Scientist: The target is single-stranded DNA-binding protein from Bacillota: MLNKFMVAGRLTADPEIQTKGESRLCKFTIACDRPKRKGEENPETDFFTCTAWNRNADVIVDWFGKGDMVTLVGAVHINRYEKDGQKRSSTEVKVEEIHFNGGKKRENTATTANSYENPYAGTEDDPLF

The starting binder is this nanobody: QVQLQESGGGLVQAGGSLRLSCTASGRTFSSYAMGWFRQAPGKEREFVATVGRSGYTTDYADSVKGRFTISRDNAKNTVYLQMNSLKPEDTAVYYCAAKSYGLIIRPEEADYWGQGTQVTVSS

Here is the predicted structure of the unmutated complex.
């Protein structure tokens, strides 16, 4: 079945890599601004949790840090699980392709406030209900 | 702030090998992608090789693929360039470069530079 997702956005934090057996995993979040509505100073921002495995994890952790632009092609995976007796789900983008299509914003604009923080860090996933 | 110092340059006959080293001073070497550039007299500084912050990924100029190998040892704050099958066209000053993120393919992308080391390949 077709499951493709394409997004460009900026990393919300410096990525870290984990070793899981013989595999490597990098879990990271990108911020993607929606188009500004007329009269708005700041756009709404969508946050996408991404997972990259092995070679893709290596590329993310080696070349991208907080504020860096990345373009991804991947698949949307919805993981179902149970926590504290409640059925939960999490949505993630499984990275398939990584493209280098942008400049670093945080260091090039020292007077510009960085507004890309993940407001959902440390929150539970959505309930299935 | 990082300071970079190259070493290992010299004179070598065509077909020979050299290994360049670049040692960084500073506490955050592992936070930088590293690269090598070179500049021949009268020419612009050109990309040679780059390696990511943890050493997982590399990239090379087409002119050196298969002959040069970049590597790093974060415990020693050092990046290396192993140069094999050297040609007279490889004669240049070789510069070490560092960047906090992203590929270092163009000179304007580097945040820090070393002072350079001369490599001369005789016919």
């Amino acid at each position: 079945m077709l499951n493709k997702f394409m997004v460009a956005g900026r990393l919300t934090a410096d990525p870290e890599i984990q070793t899981k057996g013989e595999s490597r995993l990098c879990k990271f979040t990108i911020a993607c601004d929606r188009p500004k509505r007329k009269g708005e100073e700041n756009p709404e921002t969508d946050f996408f949790t991404c997972t990259a495995w092995n070679r893709n994890a290596d590329v993310i952790v080696d070349w991208f840090g907080k504020g860096d632009m990345v373009t991804l092609v991947g698949a949307v995976h919805i993981n179902r699980y149970e926590k504290d007796g409640q059925k939960r789900s999490s949505t993630e983008v499984k990275v398939e392709e990584i493209h280098f299509n942008g400049g670093k914003k945080r260091e090039n604009t020292a007077t510009t406030a960085n507004s890309y923080e993940n407001p959902y860090a440390g929150t539970e996933d959505d309930p299935l209900f | 702030q990082v300071q970079l110092q190259e070493s290992g340059g010299g004179l070598v006959q065509a077909g020979g090998s050299l290994r360049l080293s670049c040692t960084a001073s500073g506490r955050t070497f592992s936070s930088y992608a590293m690269g090598w550039f070179r500049q021949a007299p009268g020419k612009e500084r050109e990309f040679v090789a780059t390696v990511g912050r943890s050493g997982y990924t590399t990239d090379y100029a087409d002119s050196v693929k298969g002959r040069f190998t970049i590597s790093r040892d974060n415990a020693k704050n050092t990046v290396y360039l192993q140069m094999n099958s050297l040609k007279p066209e490889d004669t240049a000053v070789y510069y070490c470069a560092a960047k906090s993120y992203g590929l270092i393919i163009r000179p304007e992308e580097a945040d820090y530079w070393g002072q350079g080391t001369q490599v001369t390949v005789s016919s």

How does it sit on the target?

Colleague: Mostly against a helix carrying target D62 and W63, numbering each chain sequentially rather than by an antibody scheme. In the binder's CDR2 loop, R53, S54, Y56 and T57 all hydrogen-bond to D62 through their backbones, while binder A33, T50, T57 and L103 surround W63. Every structure and effect on binding here is computed, not measured.

Scientist: Good or bad for binding: G52R+T57V?

Colleague: Very bad, by prediction, with no reliable pose. Binder G52 lies just beside target D62 and W63, where arginine may not fit, and valine lacks the hydroxyl that T57 uses to bond to both. Either mutation could be responsible.

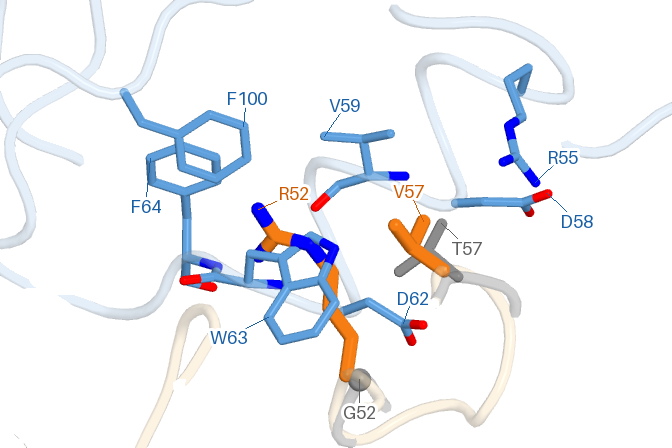
G52R+T57V overlaid on the earlier pose, with old side chains gray, new ones orange and target residues, including D62 and W63, blue. Dashes in these pictures mark polar contacts in a single prediction; some don't hold up in repeat predictions, and the text doesn't count them.

Scientist: Would the R53H+Y56N variant lose grip on the target?

Colleague: Yes, its predicted grip loosens sharply, and its placement becomes uncertain. Binder R53 normally bonds to the backbone of target V61 and F64, while Y56 rests on target I17, D58, V61 and D62. The shorter replacements probably cannot reach as far.

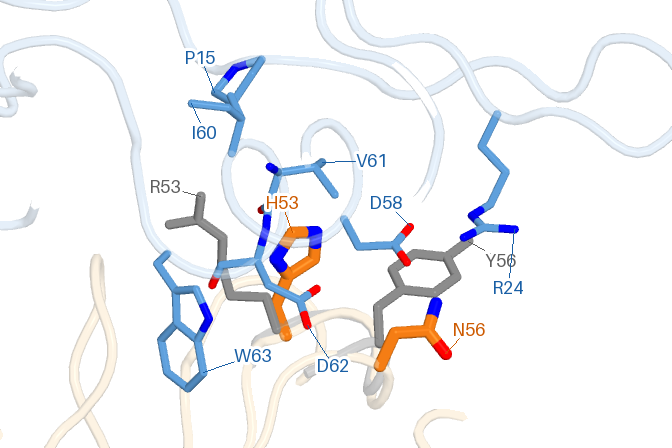
R53H+Y56N overlaid on the earlier pose, near target D58, V61 and D62.

Scientist: Should I expect A33P+S54K to boost binding?

Colleague: Yes, a boost is predicted, making this the best design so far. Proline in CDR1 still touches target W63, and lysine keeps the backbone bond to target D62. The pose shifts and binder Y101 meets target K105, so the benefit may come from how the nanobody is seated.

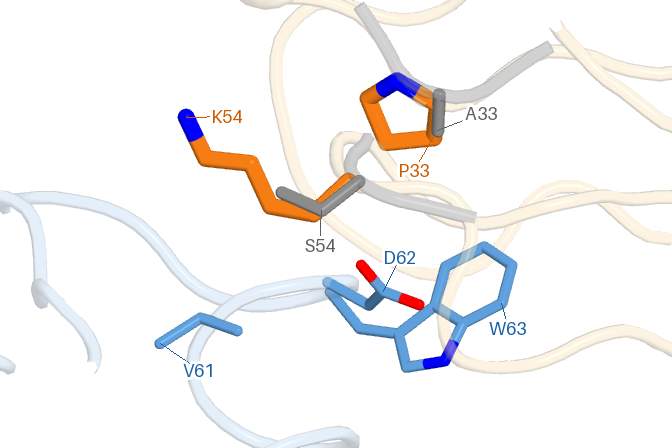
A33P+S54K beside target V61, D62 and W63.

Scientist: Does adding S100N+L103R make a better or a worse binder?

Colleague: Neither; predicted binding stays comparable, and only improvements are kept. Binder position 100, in CDR3, has no stable contact either way. Arginine lies against target W63 and F100 as leucine does, plausibly using its hydrocarbon stem, while binder Y101 leaves target K105.

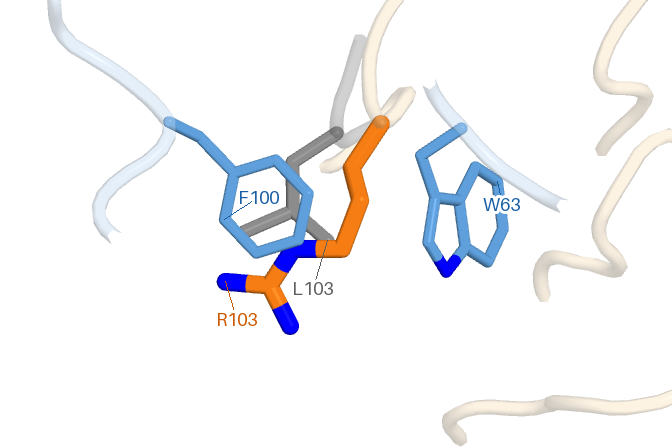
L103R beside target W63 and F100.

Scientist: Does binding rise after G102F+L103F?

Colleague: No, it is predicted to stay flat. Binder G102's backbone bond to target W63 disappears, and the new rings divide leucine's contacts, F102 taking target F100 and F103 taking W63. The added bulk seems mostly to redistribute the packing.

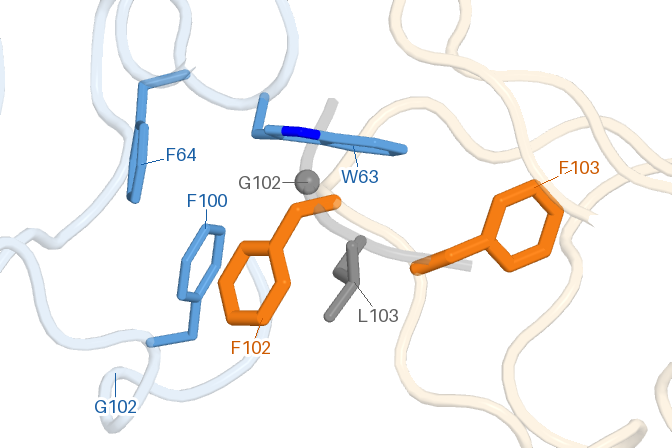
G102F+L103F beside target W63, F64 and F100.

Scientist: Is the binder improved by Y56Q+L103T?

Colleague: It appears not; predicted binding worsens. Threonine keeps leucine's partners, but glutamine loses tyrosine's contacts with target I17 and V61. That suggests this nonpolar patch needs covering, though the mutations are not separated.

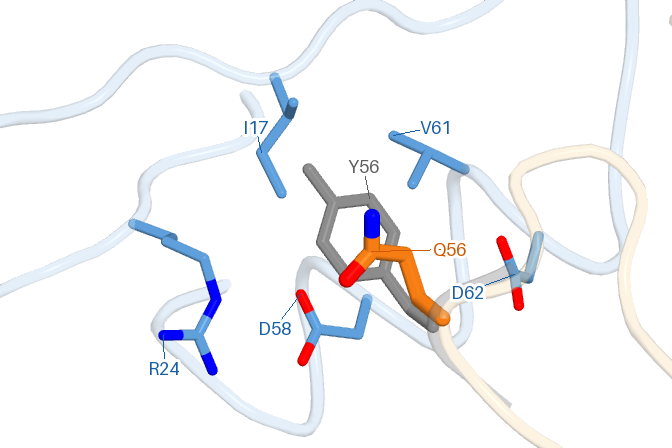
Y56Q beside target I17, D58, V61 and D62.

Scientist: Is K54Q+L103R good or bad for binding?

Colleague: Neither, by prediction. Glutamine retains the backbone bond to target D62 and adds contact with target V61, while arginine stays on target W63 but leaves F100. Both positions seem to tolerate a change of charge.

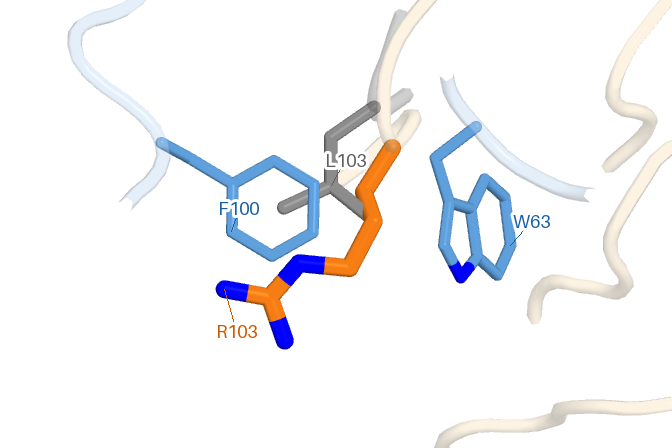
L103R beside target W63 and F100.

Scientist: Would T50L+G52N loosen its grip?

Colleague: Yes, greatly, in a prediction that yields no trustworthy pose. Binder T50 touches target W63 and G52 grazes it, so enlarging both may crowd the ring. As with G52R, the loss of glycine is a suspect.

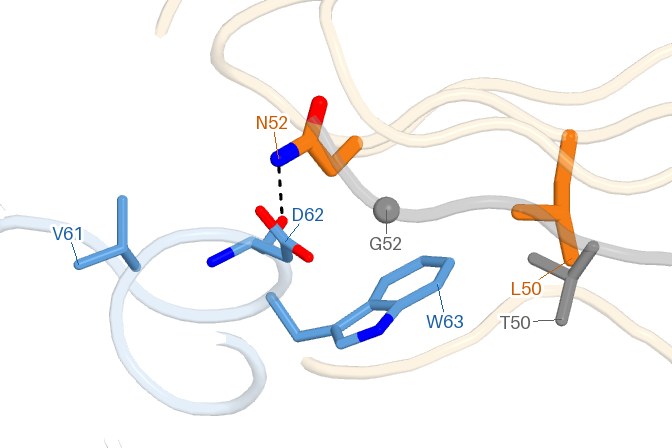
T50L+G52N beside target V61, D62 and W63.

Scientist: Should I expect a boost from T57I+L103R?

Colleague: Yes, one is predicted, and this becomes the best design so far. Isoleucine gives up threonine's side-chain hydrogen bonds but keeps the backbone bond to target D62 and lies against target D58, V59, D62 and W63. Arginine touches only W63, binder T50 draws back from it, and binder D111 gains a salt bridge to target K104. Since both earlier L103R variants stay level, the likelier cause is isoleucine suiting the nonpolar V59 and W63.

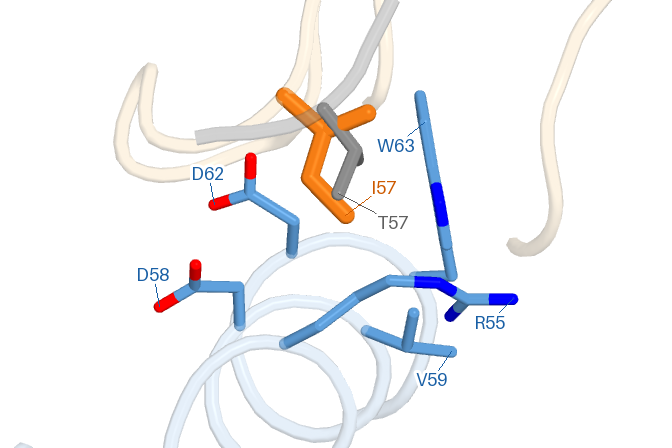
T57I beside target D58, V59, D62 and W63.

Scientist: Does M34I+I57S make it a better or a worse binder?

Colleague: A worse one, as modelled. Binder position 34 has no lasting contact before or after. Serine adds a hydrogen bond to target D62 but loses target D58 and V59, suggesting that covering the helix matters more than an extra polar bond.

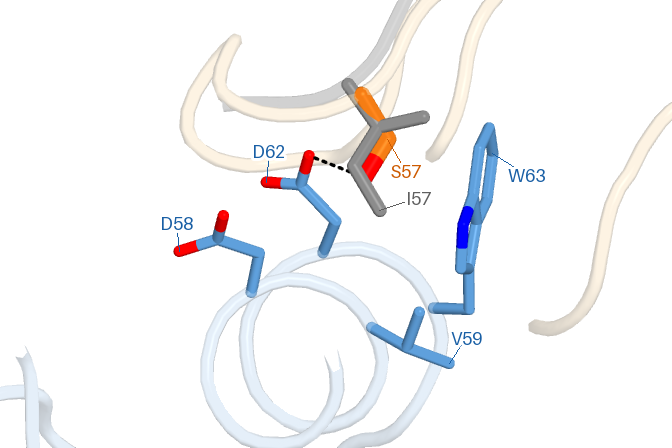
I57S beside target D58, V59, D62 and W63.

Scientist: Does binding rise after K99A+S100N+I104L+I105R?

Colleague: Yes, predicted binding rises, and all four join the best design so far. Only N100 even brushes the target, at D68 and K105. However, binder Y101 now bonds to the backbone of target G102 and rests against it and target K104, while the binder's own G102 loses its bond to target W63. The effect is probably indirect, through the shape of CDR3, and no single mutation can be credited.

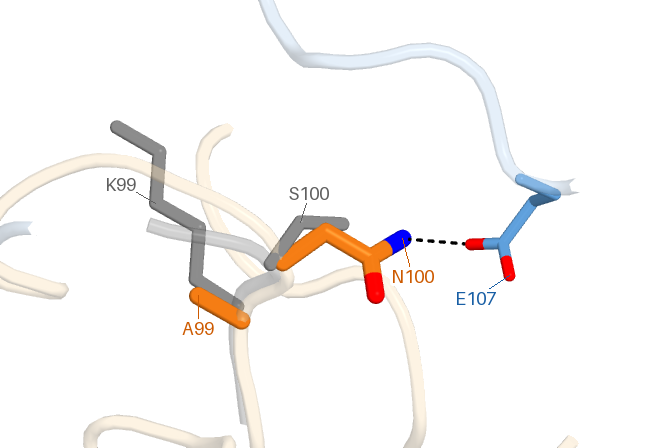
K99A+S100N shown with target E107.

Scientist: Is the binder improved by K54R+Y56W+E109Y+Y112Q?

Colleague: It appears not; predicted binding worsens greatly. Arginine gains a salt bridge to target E16, Y109 meets target G103, and position 112 stays out of contact. But tryptophan loses tyrosine's contacts with target R24 and D58, and binder R53 loses its packing against target F64 and its salt bridge to target D68. Those central losses may outweigh gains at the edge.

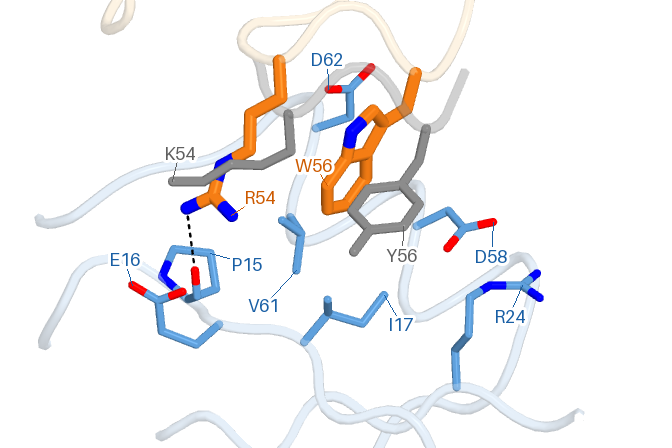
K54R+Y56W beside target E16, I17, R24, D58 and V61.

Scientist: Good or bad for binding: V51Q+G52A+Y101W+D111S?

Colleague: Very bad, by prediction, with no dependable placement. Binder V51 and G52 skim target W63, where larger residues may not fit. Tryptophan could disturb Y101's bonds to the backbone of target M69 and G102, and serine cannot form the salt bridge to target K104. Any of these could contribute.

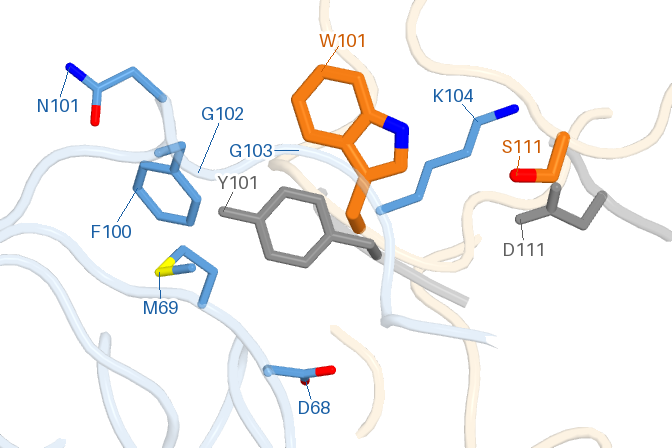
Y101W+D111S beside target D68, M69, G102 and K104.

Scientist: Would the I57S+R103P variant lose grip?

Colleague: Yes, its predicted grip loosens a great deal. Serine bonds to target R55 and D62 but again uncovers target D58 and V59. Proline keeps arginine's current partners, target W63 and F100, and binder G102 regains its bond to W63. The contacts don't explain why this drop exceeds that of M34I+I57S, though proline may strain the loop.

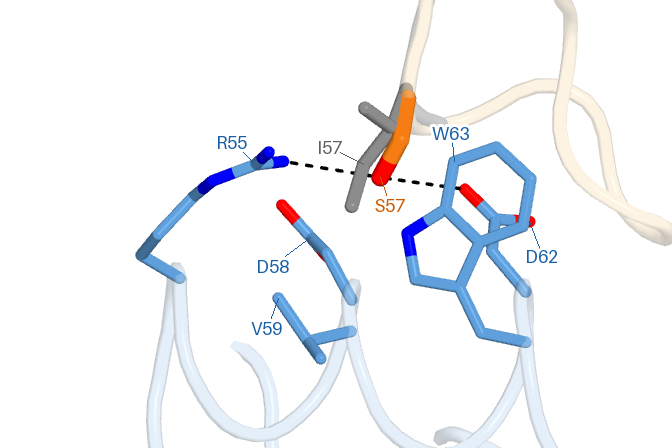
I57S beside target R55, D58, V59, D62 and W63.

Scientist: Should I expect G55E+N100E to boost binding?

Colleague: No, expect no change. Binder position 55 bonds to target D62 through its backbone, which glutamate also does, and position 100 remains at the fringe. Binder Y101 moves its hydrogen bond from target G102 to N101, apparently an even trade.

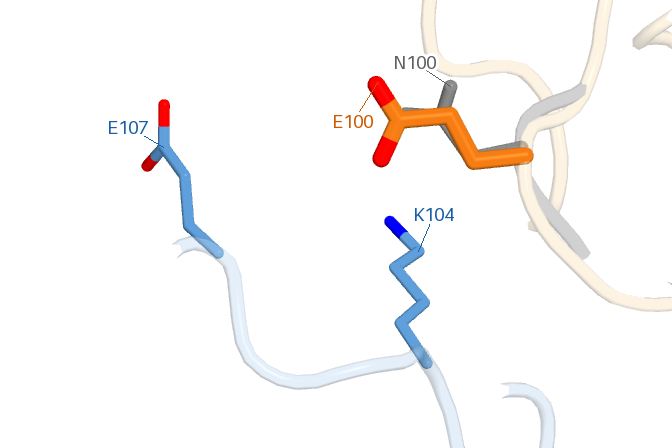
N100E shown with target K104 and E107.

Scientist: Does T50R+K54R give a better or a worse binder?

Colleague: A worse binder is predicted, despite new contacts. R50 lies against target W63, and R54 bonds to the backbone of target P15 and pairs with target E16. Binder Y101 shifts toward target F100 and N101, losing its bond to target G102. The contacts offer no clear explanation, though placing a large charged residue beside W63 may be costly.

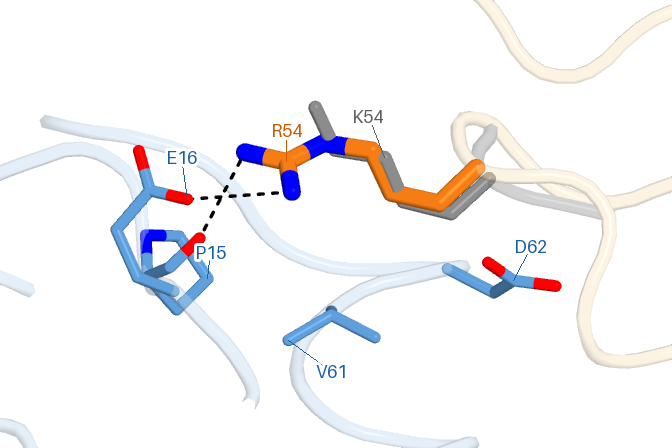
K54R beside target P15, E16, V61 and D62.

Scientist: Does binding rise after R53E+G102L?

Colleague: No, predicted binding falls steeply, and the pose is unsettled. Binder R53 bonds to the backbone of target W63 and F64 and pairs with target D68, which glutamate would probably repel. Phenylalanine is tolerated at binder position 102 in an earlier variant, so the charge reversal is the likelier cause.

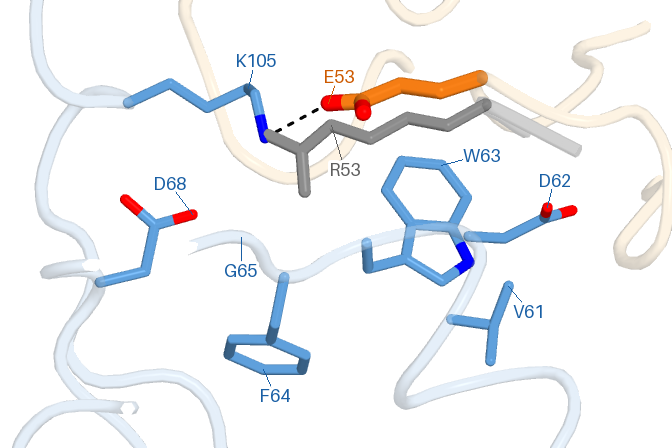
R53E beside target D62, W63, F64 and D68.

Scientist: Is the binder improved by G55A+Y56E+N100D+R103K?

Colleague: It appears not; modelled binding is much weaker. Alanine adds contact with target D58, lysine keeps arginine's partners, and D100 has no stable contact. Glutamate, however, loses all of tyrosine's packing and puts a negative charge near target D58 and D62, which plausibly does most of the harm. Binder Y101 also loses both its bonds to the target backbone, and a few new bonds elsewhere seem not to compensate.

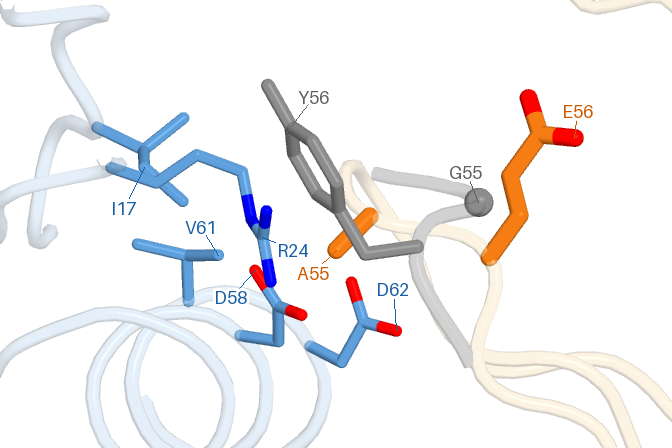
G55A+Y56E beside target I17, R24, D58, V61 and D62.

Scientist: Which design comes out best overall?

Colleague: The one carrying A33P+S54K+T57I+K99A+S100N+L103R+I104L+I105R. It is predicted to bind far better than the start, with a confidently modelled interface. Its sequence is: QVQLQESGGGLVQAGGSLRLSCTASGRTFSSYPMGWFRQAPGKEREFVATVGRKGYITDYADSVKGRFTISRDNAKNTVYLQMNSLKPEDTAVYYCAAANYGRLRRPEEADYWGQGTQVTVSS

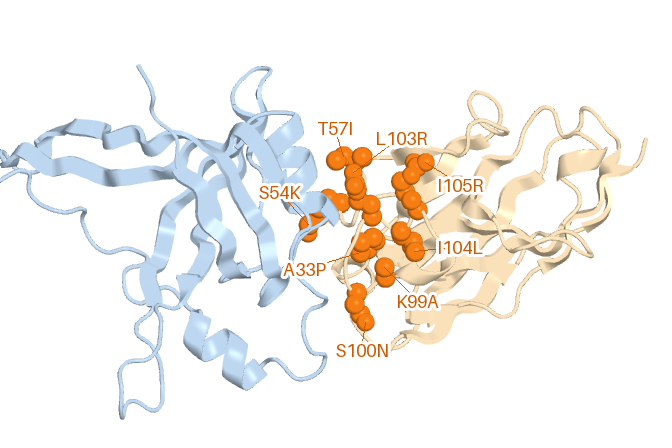
The whole final complex, with the target pale blue, the binder pale orange and side chains that differ from the start as orange spheres.

Scientist: So what does this target want from a binder?

Colleague: The predictions favor a CDR2 whose backbone, from binder position 53 to 57, hydrogen-bonds to target D62. On that loop they favor arginine at 53 to reach target D68 and the nearby backbone, tyrosine at 56 to cover target I17, D58 and V61, and a nonpolar isoleucine at 57 against target V59 and W63. Binder P33 and position 103, where leucine or arginine serves, help enclose W63. In CDR3, Y101 holds the target loop around G102, and an acidic residue at 111 pairs with target K104.

They disfavor variants that replace binder G52, enlarge T50, exchange R53 or Y56, or shrink I57 to serine, although each of these comes with other mutations. New polar contacts at the edge, such as the salt bridge to target E16, do not appear to make up for disturbing that center.